# Side-chain replacements in a minibinder against a bacterial DinB-like protein

Target, a DinB-like domain-containing protein: MDGEERQKLMALYRDGYAAVAEALLEITPEELDARPGPGRWSAREIVHHLADSEMTAAVRLRLLLAEDGPAIKGYDQDAFARKLHYDRPHESSLELFRSVRQSTGELLERMAPEDWLREGTHTEVGRYGVETWLKIYAEHAHKHARQIRAARGARKD

Starting binder, 63 residues: QFFFFDDDDDGGDNSPETRKEMKELYKIIRAMAEEAEANGADPELIKFLEEMLIRLMINYDFS

The two are predicted to dock like this:
């Protein structure tokens, strides 16, 4: 990854909360709980997933920077959705996502060049470095912002 | 063609079953990339396989 690509992905990461917040603008209770199809998440569930995923992302980056060759444990996001009561009000998860991403973004801005070379091992995907982390999480909120728009627009008749 | 049913749909192609299938495909491609690297294969092939792995992680919400 060169410096231009890195700066582009860092900007994409920073813009992720705004993309999610924009997707949720003026959402009604009916839209929040609409499902685009069987087994697919509502916007409410997507917001809780974003918060849980972002907490995991924040810990992963910190381990990659602070430890040599850390083990990065995967998790079952469908089990999280079933077990962590994703029918809760979404607002606290949205604020948690915003705040954790702000804190992690401050860390990203202070990273030294050698930090970008740091790697660990993910239990499912194998080699997992700081650059892999950025590629994943820069796009993650934008992907889910599109999912929120799709879910809230699900047919009502 | 199967791909137009599966392409870019934010829940239809990301069922728990689809994620499991794509994780199995990921493991196969990862093993191919590791074997190619160990055997001194063309760096461009290794880069291509690694890009496929990244796209799978993004598109199918690997966690």
């Amino acid at each position: 990854m060169d410096g231009e690509e890195r700066q582009k992905l860092m900007a994409l990461y920073r813009d992720g909360y705004a993309a999610v917040a924009e997707a949720l603008l003026e959402i009604t209770p009916e839209e929040l709980d609409a499902r685009p199809g069987p087994g697919r998440w509502s916007a409410r569930e997507i917001v809780h997933h974003l918060a849980d995923s972002e907490m995991t992302a924040a810990v992963r980056l910190r381990l990659l920077l602070a430890e040599d060759g850390p083990a990065i444990k995967g998790y079952d996001q469908d089990a999280f959705a079933r077990k962590l009561h994703y029918d809760r009000p979404h607002e606290s998860s949205l604020e948690l996502f915003r705040s954790v991403r702000q804190s992690t973004g401050e860390l990203l801005e202070r990273m030294a060049p050698e930090d970008w070379l740091r790697e660990g091992t993910h239990t499912e995907v194998g080699r997992y470095g700081v650059e892999t982390w950025l590629k994943i999480y820069a796009e993650h909120a934008h992907k889910h912002a599109r999912q929120i728009r799709a879910a809230r627009g699900a047919r009502k008749d | 063609q199967f791909f137009f049913f599966d392409d870019d749909d934010d829940g239809g192609d990301n069922s728990p079953e689809t994620r499991k299938e794509m994780k199995e495909l990921y493991k196969i491609i990862r093993a191919m990339a590791e074997e190619a690297e160990a055997n001194g294969a063309d760096p461009e092939l290794i880069k291509f396989l690694e890009e496929m792995l990244i796209r799978l992680m993004i598109n199918y919400d690997f966690s």

The site combines helices and loops. The binder's first helix meets target Gln77, Asp78, Glu124 and Val125, while its second lies against the target helix bearing Lys135, Ile136 and Glu139. An acidic loop near the binder's N-terminus reaches target Arg40, and the C-terminal tail sits by target Arg60, His122 and Lys143.

All structures and outcomes here are computed rather than measured, so read every effect on binding as a prediction. Each variant carries replacements in the binder and is compared with the reference, the best design so far.

## Tyrosine 26 to arginine, isoleucine 58 to histidine, aspartate 61 to serine

In this model, these replacements appear to leave the binder worse at binding the target. In the reference, Tyr26 rests on target Val125 and hydrogen-bonds to its backbone, Ile58 lies against target Ile136 and Glu139, and Asp61 forms a salt bridge with target Lys143.

The variant cannot be placed reliably, so its contacts are unknown. Losing nonpolar packing or a charge pair could each be costly. The starting design remains the reference.

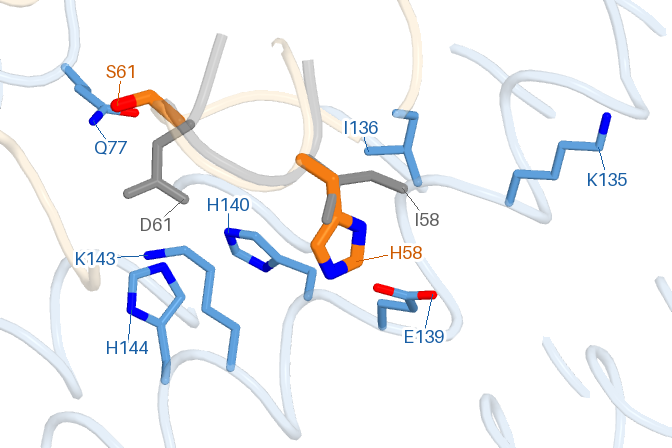
Isoleucine 58 to histidine and aspartate 61 to serine, laid onto the reference pose near target Ile136, Glu139 and Lys143, with old side chains gray, new ones orange and target residues blue. Here and below, any dashes link polar atoms that lie close in one sampled model; some don't hold up in repeat predictions, and the text doesn't count them.

## Serine 15 to aspartate, phenylalanine 62 to leucine, serine 63 to threonine

With the binder altered in this way, its predicted grip stays as it was. The terminal residue keeps its backbone hydrogen bonds to target Arg60 and His122. As threonine, it trades contacts with target Tyr75 for a side-chain bond to Arg60 and packing against His122 and Val125, perhaps an even exchange. Binder Asp15 and Leu62 only graze the target. The variant is set aside.

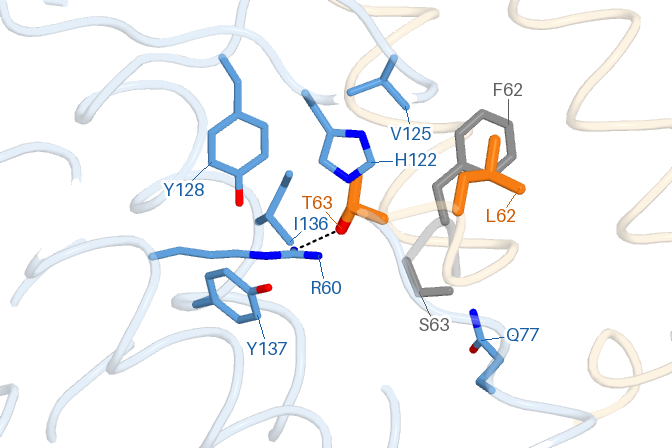
Serine 63 to threonine and phenylalanine 62 to leucine, near target Arg60, Gln77, His122 and Val125.

## Arginine 30 to leucine, asparagine 59 to glutamine, serine 63 to valine

Engineered into the reference, these replacements are predicted to preserve binding. Leu30 cannot make arginine's hydrogen bond to the backbone of target Val125, and Val63 still touches target Tyr75 but loses the terminal hydrogen bonds. Position 59 stays marginal, while binder Arg55 loses its salt bridge to target Glu139. The contacts do not explain why these losses are tolerated. The reference stands.

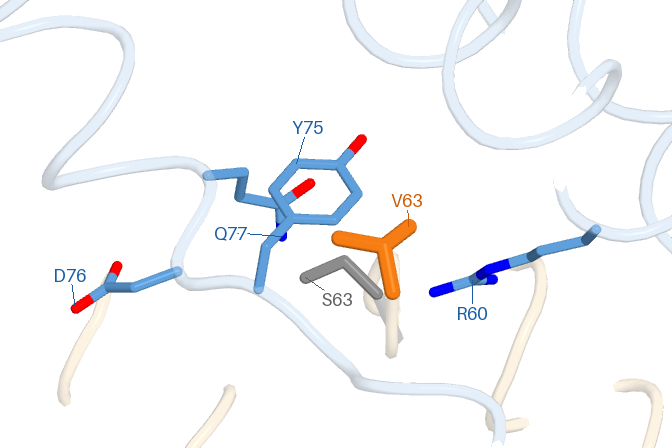
Serine 63 to valine, near target Arg60 and Tyr75.

## Glycine 12 to proline, asparagine 14 to alanine, tyrosine 26 to phenylalanine

The modeled hold on the target is neither tighter nor looser. In the binder's N-terminal loop, Pro12 settles against target Lys143 and Gln147, which position 14 stops brushing. Phe26 lacks tyrosine's hydroxyl and its hydrogen bond but still covers target Val125, suggesting that the ring matters more. Binder Asp61 gains hydrogen bonds to target His49 and His140. Nothing is carried forward.

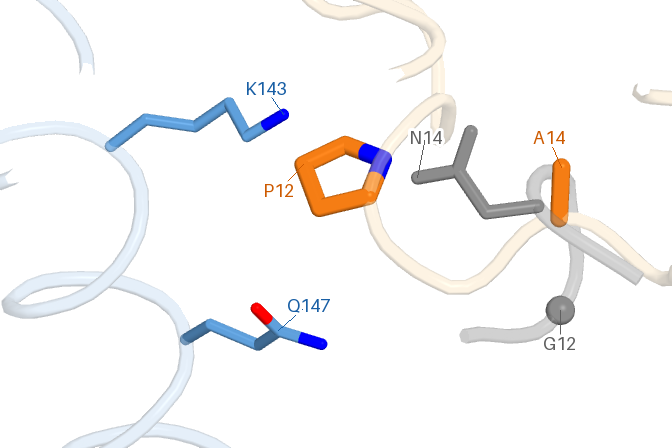
Glycine 12 to proline and asparagine 14 to alanine, near target Lys143 and Gln147, with the old binder laid onto the new pose.

## Glycine 12 to glutamate, threonine 18 to glutamate, serine 63 to phenylalanine

Our model estimates that these replacements do not change binding. Neither glutamate finds a steady partner. Phe63 spreads across target His122, Glu124 and Val125, but gives up serine's hydrogen bonds to target Tyr75 and His122, so gains and losses may cancel. We keep the reference.

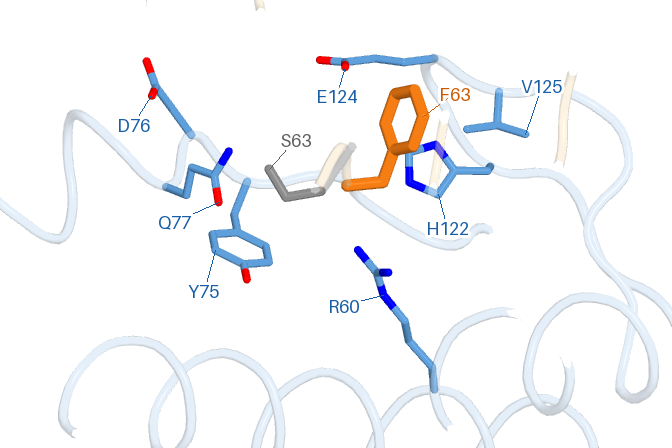
Serine 63 to phenylalanine, near target Tyr75, His122, Glu124 and Val125.

## Aspartate 7 to glutamate, phenylalanine 62 to leucine, serine 63 to phenylalanine

When these replacements enter the reference, predicted binding improves. Phe63 again leaves target Tyr75 for His122, Glu124 and Val125, this time keeping backbone hydrogen bonds to both target Arg60 and His122. Leu62 brushes target Gln77, and position 7 has no steady contact. Binder Asp61 engages target His49, although binder Lys23 and Tyr26 lose polar contacts.

Leu62 and Phe63 have each appeared in a neutral variant. A smaller neighbor may help the terminal ring settle, but no replacement is isolated here. All three enter the new reference.

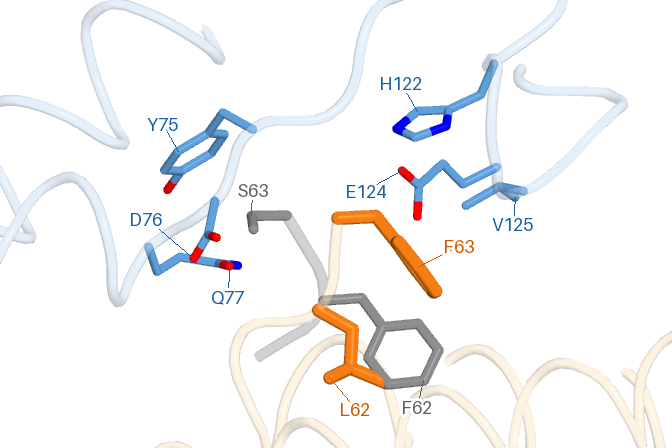
Serine 63 to phenylalanine and phenylalanine 62 to leucine, near target Gln77, His122, Glu124 and Val125.

## Glycine 12 to proline

In this model, proline appears to leave the binder no better or worse at binding. Gly12 skims target Arg40 and Gln147, and Pro12 skims only the latter. Binder Asp61 loses its hydrogen bond to target His49 at no evident cost. The loop seems to tolerate stiffening here, but glycine stays.

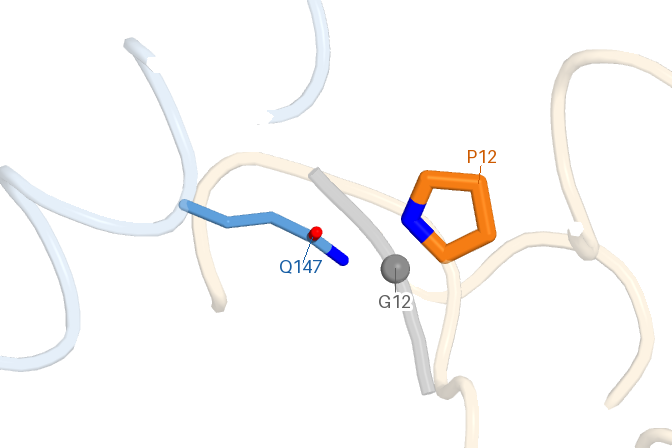
Glycine 12 to proline, near target Gln147.

## Aspartate 10 to arginine, aspartate 61 to asparagine

These replacements loosen the binder's predicted grip. Reversing the charge at position 10 removes a salt bridge with target Arg40. In the reference, Asp61 hydrogen-bonds to target His49, His140 and His144 and pairs with target Lys143. Asn61, similar in shape but neutral, retains only its contacts with target Gln77. Either lost carboxylate could be responsible, and both aspartates stay.

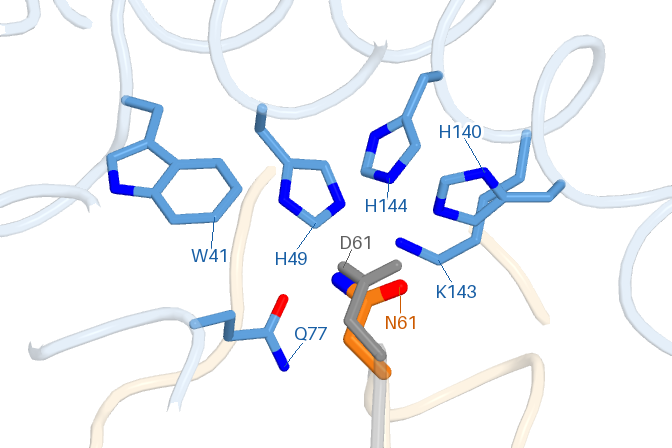
Aspartate 61 to asparagine, near target His49, Gln77, His140, Lys143 and His144.

## Aspartate 13 to serine, tyrosine 26 to histidine, phenylalanine 63 to threonine

Built into the reference, this set is predicted to weaken binding. Position 13 remains peripheral, and His26 still meets target Val125. Thr63, however, loses the ring's packing against target His122, Glu124 and Val125, retaining only a backbone bond to target Arg60. Binder Asp61 also parts from target His49. A less well seated tail is a plausible cause, though the other replacements may contribute. The reference is unchanged.

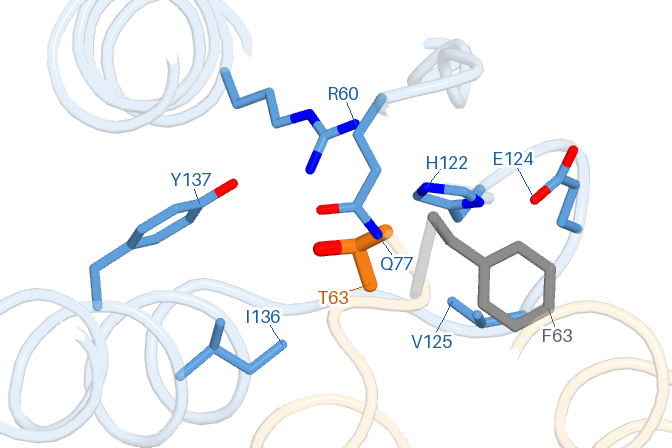
Phenylalanine 63 to threonine, near target Arg60, His122, Glu124 and Val125.

## Proline 16 to arginine, isoleucine 58 to tyrosine, leucine 62 to threonine

The computed hold on the target is far looser. In the reference, Pro16 in the first helix rests on target Asp78, Ile58 fits against target Ile136 and Glu139, and Leu62 makes only slight contact. The variant has no dependable pose. Tyrosine may fit poorly where isoleucine sat between the helices, but its effect cannot be separated from the others. The variant is dropped.

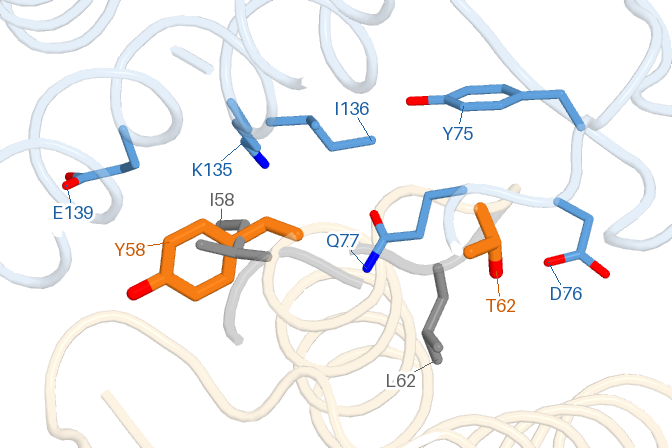
Isoleucine 58 to tyrosine and leucine 62 to threonine, near target Gln77, Ile136 and Glu139.

## Aspartate 9 to threonine

Our model estimates that this replacement leaves binding unchanged. In the current reference, Asp9 only grazes target Arg146, and Thr9 has no steady partner. This loop charge therefore seems dispensable, although the reference keeps it.

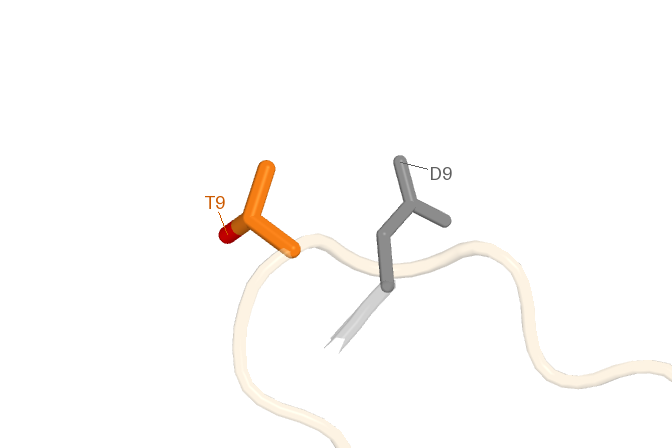
Aspartate 9 to threonine, with no target residue near enough to draw.

## Glycine 11 to serine

When serine is introduced here, predicted binding holds steady. The loop loses a backbone hydrogen bond to target Gln147, and binder Asp61 loses its bond to target His49. Neither seems essential. Gly11 is retained.

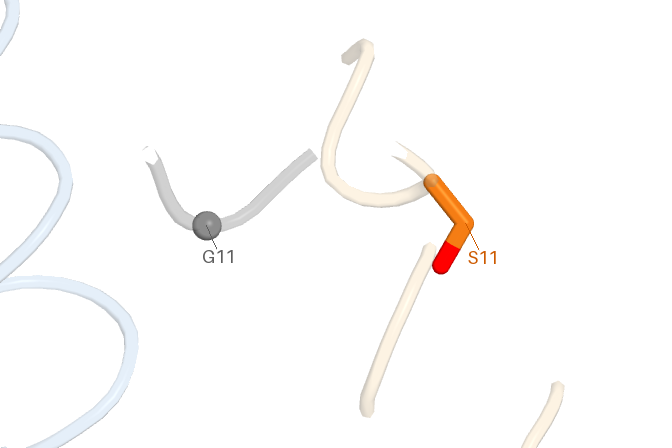
Glycine 11 to serine, with the old binder laid onto the new pose and no target residue near enough to draw.

## Isoleucine 54 to glutamate, aspartate 61 to asparagine

In this model, the pair appears to make the binder worse at binding. On the second helix, Glu54 keeps isoleucine's packing against target Lys135 and adds a salt bridge to it. Asn61 hydrogen-bonds to target His49, Gln77 and His140, but lacks aspartate's links to target Lys143 and His144. Both Asn61 variants fare worse, which suggests that the charge matters, though neither isolates it. We keep the reference.

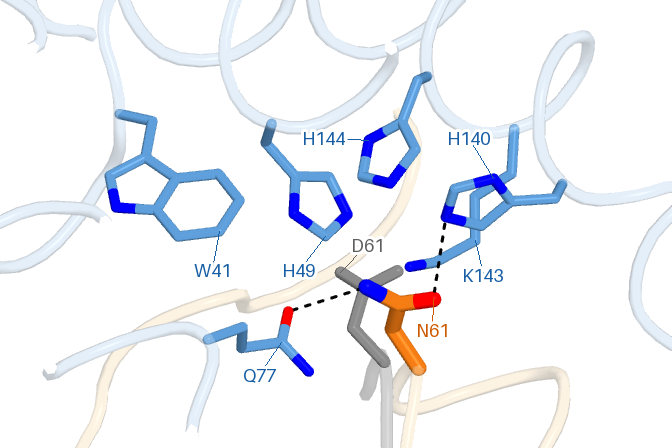
Aspartate 61 to asparagine, among target His49, Gln77, His140, Lys143 and His144.

## Aspartate 13 to asparagine, serine 15 to threonine, phenylalanine 48 to leucine

Altered at these positions, the binder keeps the same predicted grip. Asn13, like aspartate, merely brushes target Arg40, and Thr15 touches target Gly39 more lightly than serine does. Position 48 on the second helix has no steady target contact with either side chain. Little changes at the interface, and nothing is adopted.

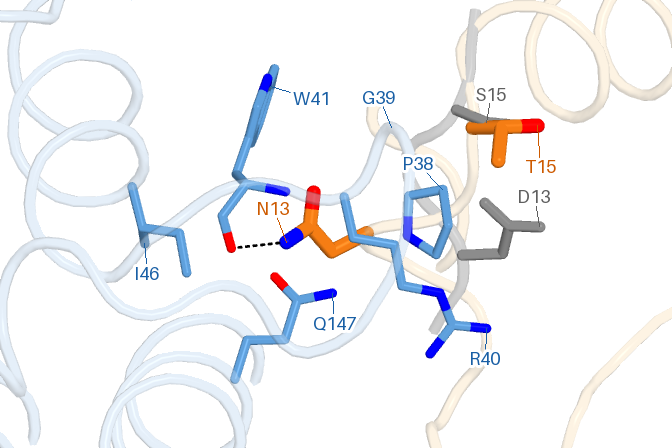
Aspartate 13 to asparagine and serine 15 to threonine, near target Pro38, Gly39 and Arg40.

## Aspartate 13 to serine, serine 15 to threonine, lysine 27 to arginine

Engineered into the reference, these replacements tighten predicted binding. Where Asp13 only skims the target, Ser13 nestles against target Trp41, hydrogen-bonds to its backbone, and uses its own backbone to bond with target Arg40. On the first helix, Arg27 makes a salt bridge to target Glu124 that lysine does not, perhaps through its longer reach. Thr15 makes light contact, and binder Asp61 loses touch with target His49.

Ser13 lacks these contacts in the earlier, weaker variant that carries it, so context seems to matter and the credit belongs to the set. This becomes the reference.

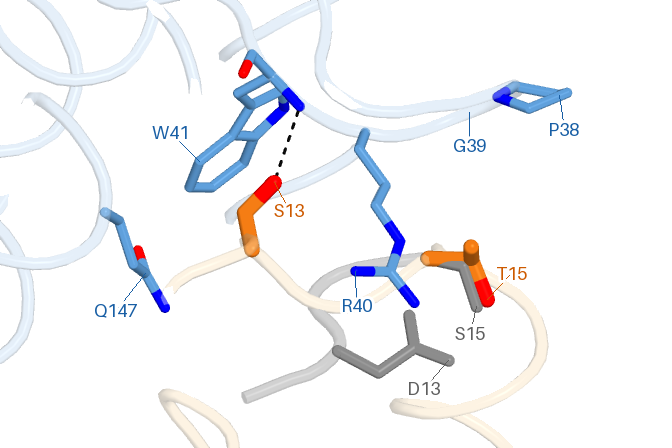
Aspartate 13 to serine and serine 15 to threonine, near target Gly39, Arg40 and Trp41, with the old binder laid onto the new pose.

## Asparagine 14 to alanine

The modeled hold on the target is tighter. Both side chains only graze target Gly39, so local contacts do not explain the gain. In the binder's tail, Asp61 recovers its hydrogen bond and packing with target His49, which may reflect a shift in how the binder sits. Ala14 was part of a neutral set on the starting design, but here it is tested alone, and it is carried forward.

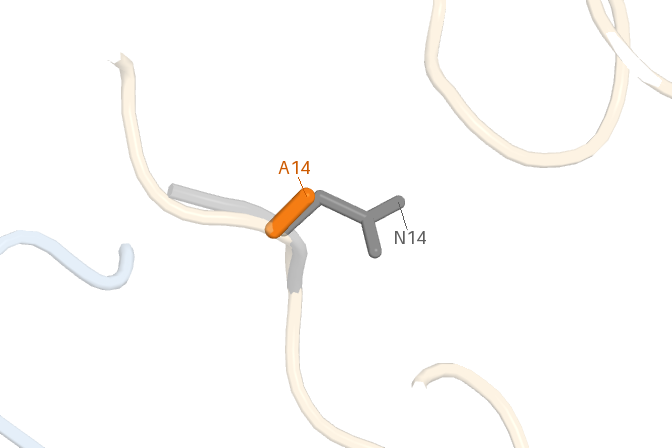
Asparagine 14 to alanine, with no target residue near enough to draw.

## Threonine 18 to glutamate, methionine 57 to isoleucine

Our model estimates that this pair boosts binding. Thr18 on the first helix has no steady partner, whereas Glu18 forms a salt bridge with target Arg40, a contact absent from the earlier Glu18 variant. Ile57 covers target Val125 and Ile136 as methionine does, with a less flexible side chain. Binder Asp10 and Thr15 gain packing against target Arg40 and Gly39, respectively, and binder Tyr26 regains its hydrogen bond.

Charge pairing, nonpolar fit or both could account for the gain. Both replacements join the reference.

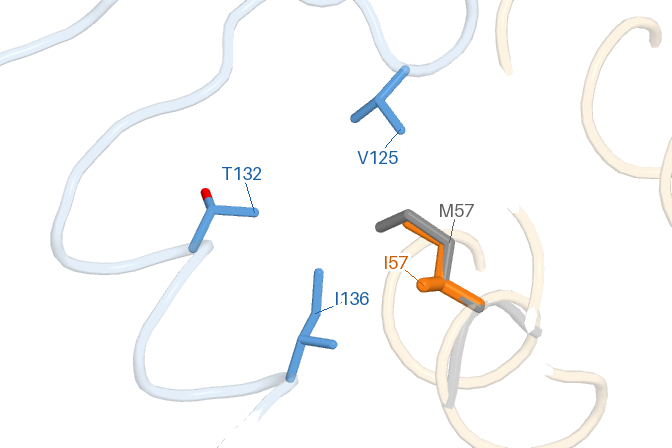
Methionine 57 to isoleucine, near target Val125, Thr132 and Ile136.

## Serine 13 to leucine, aspartate 61 to tyrosine

When these replacements are introduced, predicted binding declines sharply. Leu13 packs more widely, reaching target Ile46, His144 and Gln147, but loses serine's hydrogen bond to target Trp41. Tyr61 leans on target His140 and forfeits the histidine hydrogen bonds and the salt bridge to target Lys143. Binder Asp10 also separates from target Pro36 and Arg40. Added bulk seems a poor substitute for these polar contacts, and the variant is rejected.

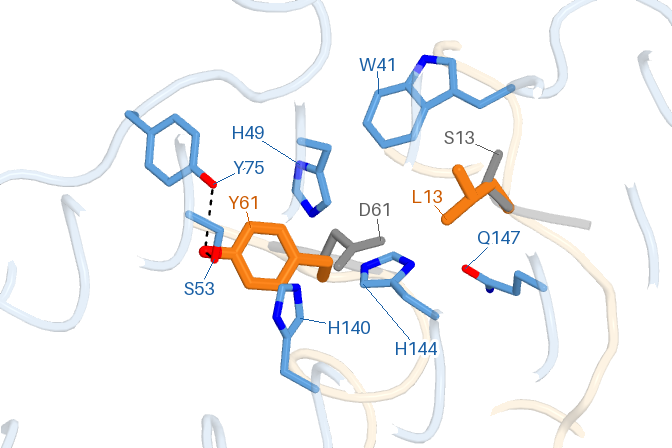
Aspartate 61 to tyrosine and serine 13 to leucine, near target Trp41, His49, His140 and His144.

## The resulting design

Best design overall: QFFFFDEDDDGGSATPEERKEMKELYRIIRAMAEEAEANGADPELIKFLEEMLIRLIINYDLF

Its new residues are Glu7, Ser13, Ala14, Thr15, Glu18, Arg27, Ile57, Leu62 and Phe63. It is predicted to bind far better than the starting design, and its interface is modeled with confidence.

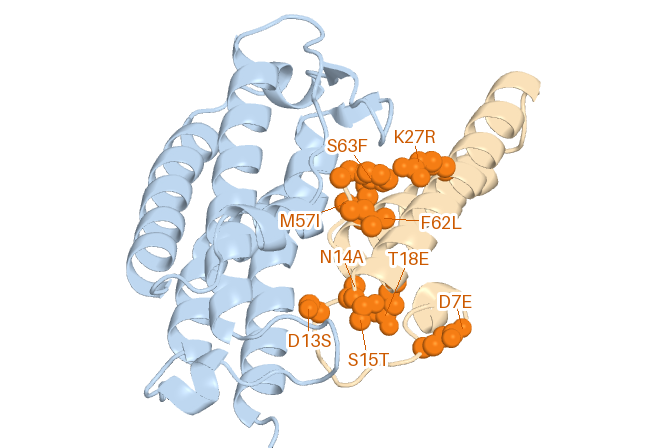
The final complex, with the target pale blue, the binder pale orange and side chains that differ from the start as orange spheres.

## What this target wants from a binder

In the tail, the predictions favor a small acidic residue, Asp61, facing target His49, His140, His144 and Lys143. They also favor an aromatic Phe63, alongside Leu62, to cover target His122, Glu124 and Val125.

On the helices, they favor branched nonpolar Ile57 and Ile58 against target Ile136, and a ring at binder position 26 against target Val125. Complementary charges surround this patch: binder Glu18, Arg19 and Arg27 pair with target Arg40, Asp78 and Glu124, respectively. In the N-terminal loop, the favored combination is acidic Asp10 by target Arg40, small polar Ser13 by target Trp41, and alanine at 14. Binder positions 9, 11 and 12 tolerate the replacements tried.

The predictions argue against removing the charge at binder position 61, putting histidine or tyrosine at 58, or trading polar contacts for bulk. These cautions come from combined replacements, so the share of each position remains an inference.